The target is the cyclic AMP-dependent transcription factor ATF-3-like protein from Haliotis.

Target sequence: MNPSISGLENIRMDEYQQNGSRISDPRLRKAVAMVTETQRLTPLLKEELRLQILTKRHANGQAEIDKEDHTPKQFELTPEEIEKKQRRREQNRLAAQRCRQKKKMCQNFVLLELEKQQARNRDLEMELRKLRREKMELQSAYESHVTSGLCSFVKPEGEQILPQCSFSDFSFIGEALNLPED

Starting minibinder sequence: SSENLDEMQTYAYNIIEDYGDRPVPQADLDELERMANRVMQSDDPSDRSIAFNAKRYIASERAQ

Modelled complex:
Amino acid sequence: MNPSISGLENIRMDEYQQNGSRISDPRLRKAVAMVTETQRLTPLLKEELRLQILTKRHANGQAEIDKEDHTPKQFELTPEEIEKKQRRREQNRLAAQRCRQKKKMCQNFVLLELEKQQARNRDLEMELRKLRREKMELQSAYESHVTSGLCSFVKPEGEQILPQCSFSDFSFIGEALNLPED
Amino acid sequence: SSENLDEMQTYAYNIIEDYGDRPVPQADLDELERMANRVMQSDDPSDRSIAFNAKRYIASERAQ
Repeated sequence: MNPSISGLENIRMDEYQQNGSRISDPRLRKAVAMVTETQRLTPLLKEELRLQILTKRHANGQAEIDKEDHTPKQFELTPEEIEKKQRRREQNRLAAQRCRQKKKMCQNFVLLELEKQQARNRDLEMELRKLRREKMELQSAYESHVTSGLCSFVKPEGEQILPQCSFSDFSFIGEALNLPED
Repeated sequence: SSENLDEMQTYAYNIIEDYGDRPVPQADLDELERMANRVMQSDDPSDRSIAFNAKRYIASERAQ
């Protein structure tokens, strides 16, 4: 199975948002051009870090950080622009915090359900082992009873009465019981 | 932990978007470095990779 097929029509979220995560980024192209012209790696390192952050957050289902529009950079920011950027930074922090809280709640819910299902599976396995023991005991008792010659249920031709559902049915249950080996 | 990662990512992203091509204040680089150092202690290699790249970026900004 190759990765493109093993994506299982459950396409991962990073591929779902192909315009934001995997598409050639004009900012990345600009950064490469700046590196070529200036011989400094800073623009590329910056864009690599930005893309890595966005990709990781998308893969984790975290909230997107608010992106600023591509306005021309200015030498100085006015007090109003500074306050607006500070507010946006705070909003991004709050959004990240809420997303982390939501993820934690979802993880706790899933862990609780997993624990419940595991406990149920253990209980069912124990009950199955108990019933298998009881079946073997009853089967042995029945065979002893029949062999003693005192049982009027067994016809002279020796036909035995077997429970219809106790036997070959186990072969189809194997996968449902998660048999450890086969 | 994932709290440290989220804090570092948010801070780094804000620095990148707020300053663009302008010099980043040393105080912001120092703070981001502290966050990255905490994330370097994560058991998750993916977390450490982002923190490592943040430290590469910081060093590059300081060299300018």

All structures and binding effects described here come from computation rather than measurement.

## Candidate 1

The edit is Ser60 to Gly, in the binder's third helix, where the serine packs against and hydrogen-bonds to target Thr42. The binder bearing it is predicted to outperform the starting design and becomes the parent. Gly60 bonds to Thr42 through its backbone, while binder Tyr57 gains contact with Thr42 and binder Asp21 pairs with target Lys30. Removing the side chain may let the helix settle closer.

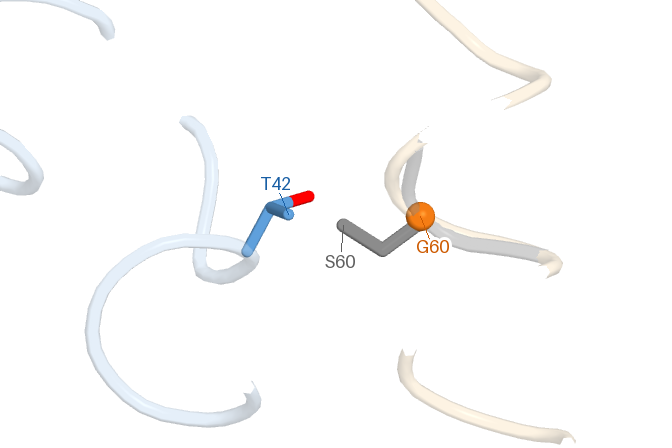
Ser60 to Gly beside target Thr42, with the old binder laid onto the new pose, the old side chain gray, the new residue orange and target residues blue. The close-ups each come from a single predicted structure, whose polar contacts are dashed; the discussion ignores those that don't recur across predictions.

## Candidate 2

The edits are Asp21 to Glu, Ile50 to Val and Tyr57 to Leu. On the target, Asp21 touches Lys30, Met34 and Lys46, Ile50 touches Gln52 and Lys56, and Tyr57 spans Thr42, Lys46 and Leu49. With these edits in place, predicted binding is worse. Val50 keeps its partners, but Glu21 loses Lys46, and Leu57 reaches only Leu45 and Lys46. The lost aromatic coverage may contribute, though no edit is isolated.

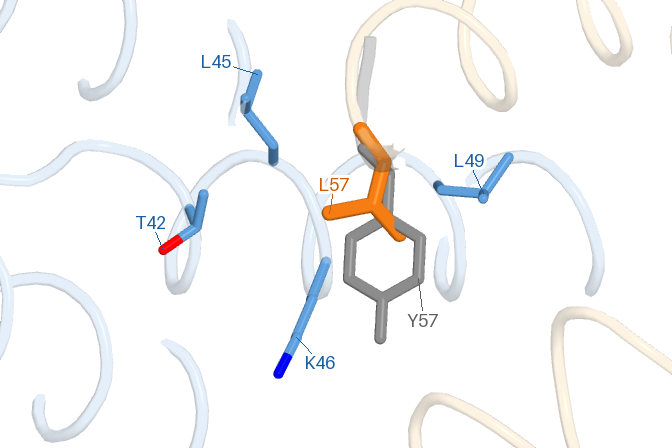
Tyr57 to Leu, with target Thr42, Leu45, Lys46 and Leu49.

## Candidate 3

Leu5, which lies in the first helix against target Lys56, changes to Phe. In a word, the prediction is worse. The ring still meets Lys56, but the pose shifts, and binder Asp6 and Gln9 lose their polar bonds to target Arg57. The cost may come from that rearrangement.

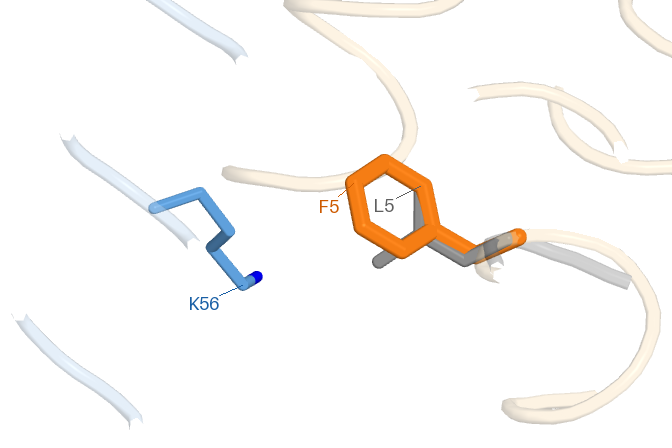
Leu5 to Phe beside target Lys56, with the old binder laid onto the new pose.

## Candidate 4

The edits are Tyr13 to Glu, Glu61 to Ile and Ala63 to Gly. The old residues contact target Arg50 and Leu54, Thr42, and Arg40, respectively. This binder is computed to bind more weakly than the parent. In a shifted pose, Glu13 meets target Ile53 and forms a salt bridge with Arg57, while Ile61 only grazes Thr42 and Gly63 has no steady partner. The new bridge apparently cannot offset the combined losses.

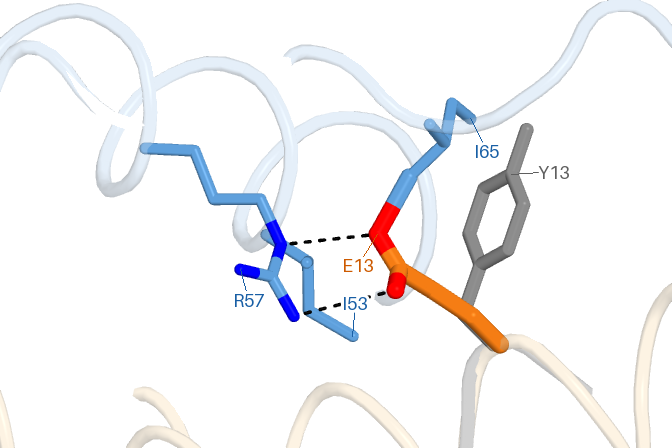
Tyr13 to Glu, with target Ile53, Arg57 and Ile65 and the old binder laid onto the new pose.

## Candidate 5

The edits are Asn4 to Pro, Gln9 to Met and Ser46 to Asp. Asn4 has no steady target contact, Gln9 packs against target Ile53 and Arg57 and hydrogen-bonds to the latter, and Ser46 hydrogen-bonds to target Lys56. The mutant is expected to bind more tightly than the parent and takes its place.

Pro4 stays off the interface. Met9 lies against Ile53 and Lys56, and Asp46 forms a salt bridge with Lys56. A lysine offers both a hydrocarbon stem and a charged tip, so this pairing of nonpolar and acidic partners plausibly suits it, although the edits cannot be credited separately.

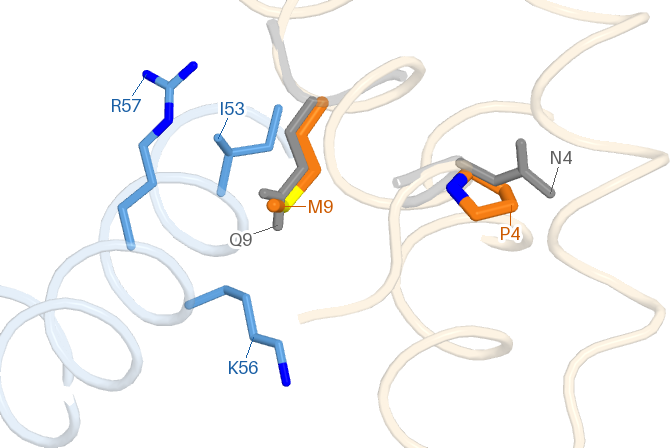
Gln9 to Met and Asn4 to Pro, with target Ile53, Lys56 and Arg57.

## Candidate 6

Asn37, in the second helix and without a steady target contact, changes to Asp. The binder bearing this edit is predicted to perform like the parent, which is retained. Asp37 also finds no partner, probably leaving its charge with little to influence.

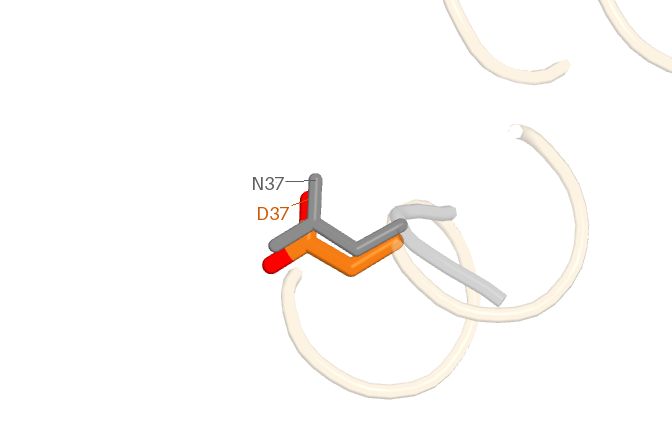
Asn37 to Asp, with no target residue near enough to be drawn.

## Candidate 7

The edits are Met9 to Trp, Gly20 to Glu and Ala54 to Met. Met9 touches target Ile53 and Lys56, the backbone of loop residue Gly20 bonds to target Lys46, and Ala54 rests on target Leu49. With all three in place, modelled binding is far worse. Trp9 trades Lys56 for Arg57, Glu20 pairs with Lys30 instead of Lys46, and Met54 keeps Leu49. Binder Tyr13 and Ile16 lose target Arg50 and Leu49, respectively, suggesting that added bulk disturbs the neighboring packing.

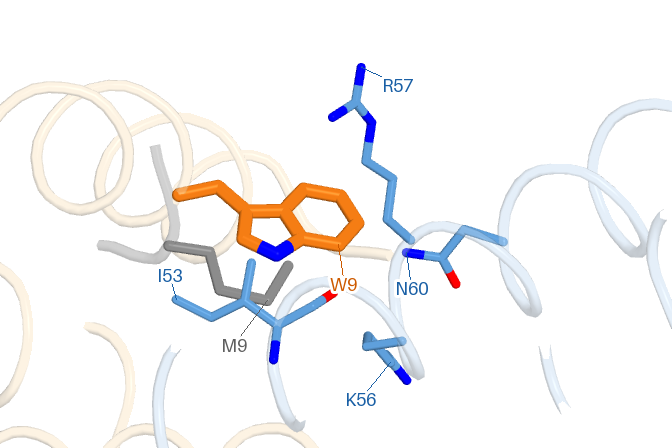
Met9 to Trp, with target Ile53, Lys56, Arg57 and Asn60.

## Candidate 8

Leu5, still against target Lys56, changes to Phe in the current parent. The prediction, in a word, is neutral. Phe5 keeps that contact, while binder Ile50 loses it. The difference from candidate 3 may reflect the background, since this parent already lacks the two Arg57 bonds lost there.

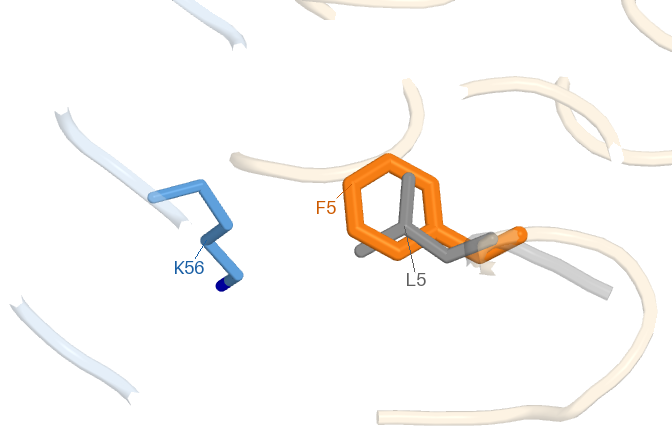
Leu5 to Phe beside target Lys56.

## Candidate 9

The edits are Ser2 to Gly, Leu5 to Phe and Glu61 to Met. Ser2 has no steady partner, Leu5 touches target Lys56, and Glu61 touches target Thr42. This binder is computed to bind about as strongly as the parent. Gly2 remains free and the other two keep their partners, which may explain the similarity.

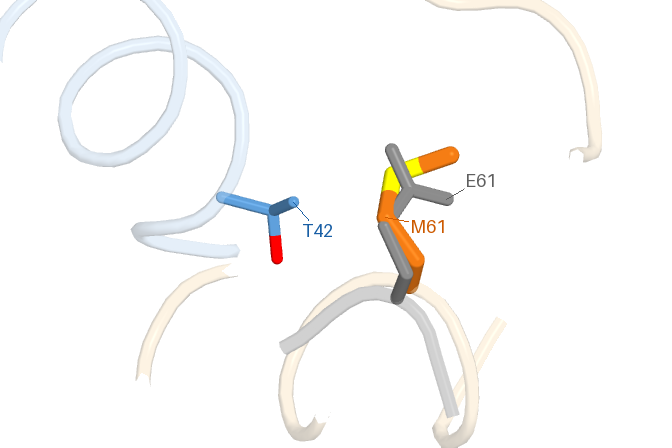
Glu61 to Met beside target Thr42.

## Candidate 10

Glu61, packed against target Thr42, changes to Met on its own. The mutant is expected to bind much as the parent does. Met61 preserves the contact, so the negative charge appears dispensable here.

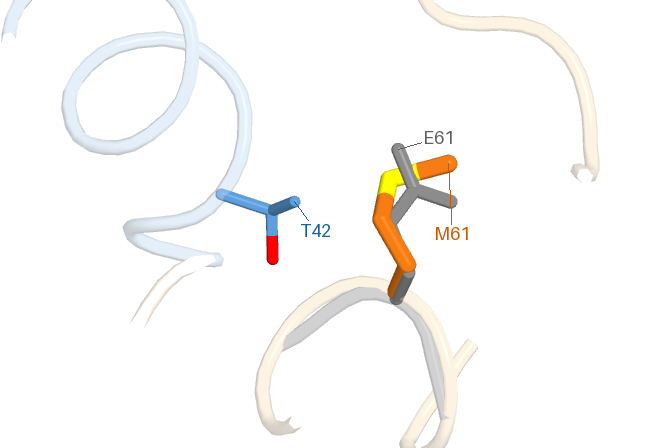
The single edit Glu61 to Met, with target Thr42.

## Candidate 11

The edits are Tyr13 to Trp, Ile16 to Ala and Arg56 to Glu. On the target, Tyr13 covers Arg50 and Leu54, Ile16 sits among Lys46, Leu49 and Arg50, and Arg56 touches Leu45 and pairs with Glu48. The binder bearing these edits is predicted to fall far short of the parent. Trp13 adds target Ile53 to its contacts, but Ala16 only brushes Lys46 and Glu56 loses the salt bridge. Reduced nonpolar packing and a reversed charge near Glu48 are both plausible causes.

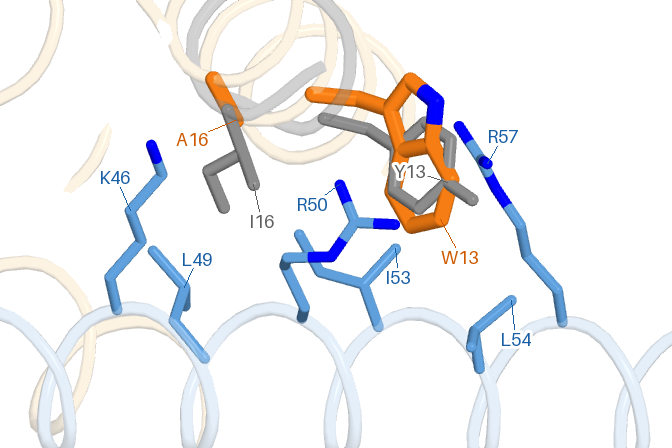
Tyr13 to Trp and Ile16 to Ala, with target Lys46, Leu49, Arg50, Ile53, Leu54 and Arg57.

## Candidate 12

The edits are Leu5 to Tyr, Tyr13 to Lys and Asp47 to Glu. Leu5 packs against target Lys56, which Asp47 only skims, and Tyr13 covers target Arg50 and Leu54. With these in place, predicted binding is much worse. Tyr5 keeps Lys56 and Glu47 has no steady contact. Lys13 touches target Ile53 but brings a positive charge close to Arg57, so repulsion may contribute.

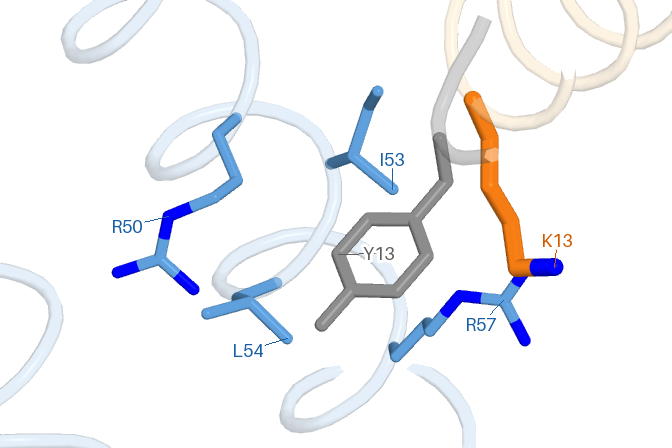
Tyr13 to Lys, with target Arg50, Ile53, Leu54 and Arg57.

## Candidate 13

The edits are Ile16 to Phe, Arg56 to Met and Gly60 to Tyr. The old residues contact target Lys46, Leu49 and Arg50; Leu45 and Glu48; and Thr42, respectively. The predicted effect is, in a word, neutral. Phe16 keeps all three partners, Met56 loses the Glu48 bridge, and Tyr60 packs against target Leu41 and Leu45. New packing may balance the lost salt bridges, and position 60 evidently need not be small in this setting.

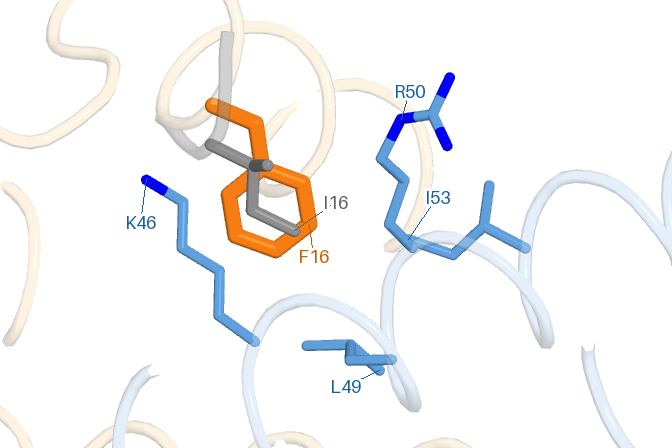
Ile16 to Phe, with target Lys46, Leu49, Arg50 and Ile53.

## Candidate 14

The edits are Ser1 to Thr, Thr10 to Val and Tyr13 to Gly. Ser1 brushes target Lys56 and Asn60, Thr10 brushes target Arg57, and Tyr13 covers target Arg50 and Leu54. This binder is computed to bind about as strongly as the parent. All three new residues make only glancing contact, and binder Glu17 and Asp21 lose salt bridges. The contacts do not explain this tolerance, but it argues against the Tyr13 ring being essential.

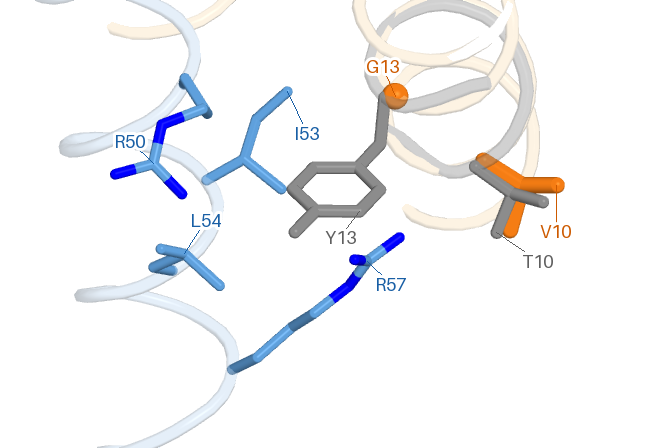
Tyr13 to Gly and Thr10 to Val, with target Arg50, Ile53, Leu54 and Arg57.

## Candidate 15

Ile16, nestled among target Lys46, Leu49 and Arg50, changes to Lys. The mutant is expected to bind far less tightly than the parent. No reliable pose emerges, so its contacts are uncertain. A positive charge probably fits poorly on a nonpolar patch flanked by basic residues.

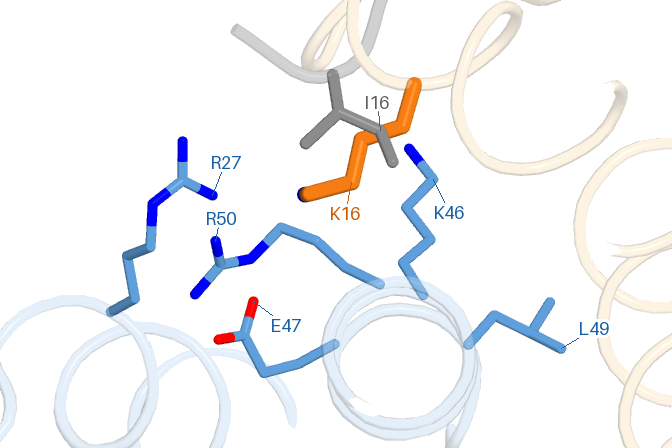
Ile16 to Lys, with target Arg27, Lys46, Glu47, Leu49 and Arg50.

## What the target asks of a binder

The best design is candidate 5, which carries Asn4 to Pro, Gln9 to Met, Ser46 to Asp and Ser60 to Gly. It is predicted to bind far better than the starting design, with a confidently modelled interface.

Final sequence: SSEPLDEMMTYAYNIIEDYGDRPVPQADLDELERMANRVMQSDDPDDRSIAFNAKRYIAGERAQ

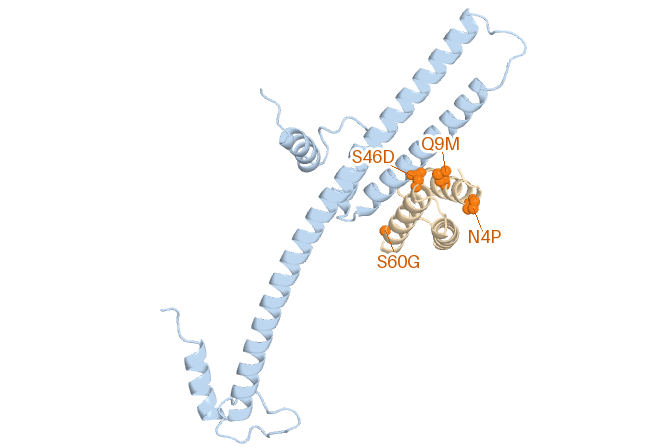
The final complex, with the target pale blue, the binder pale orange and the side chains that differ from the start as orange spheres.

The predictions favor nonpolar packing along the target surface from Thr42 to Lys56. The clearest need is a substantial hydrophobic side chain at binder position 16, Ile or perhaps Phe, against target Leu49. Binder Met9, Ile50, Ala54 and Tyr57 extend this packing, and Gly60 is preferred to Ser beside target Thr42.

Around that core, acidic binder residues meet basic target residues: Glu17 with Arg27 and Arg50, Asp21 with Lys30 and Lys46, and Asp46 with Lys56. Binder Arg56 complements target Glu48. Several of these bridges can be lost with little predicted cost, and binder positions 37 and 61 tolerate the single edits tried.

The predictions most clearly disfavor Lys at binder position 16. On the weaker evidence of combined edits, they also disfavor Ala there, either charge at 13, Glu at 56, Leu at 57, and enlarging positions 9, 20 and 54 together.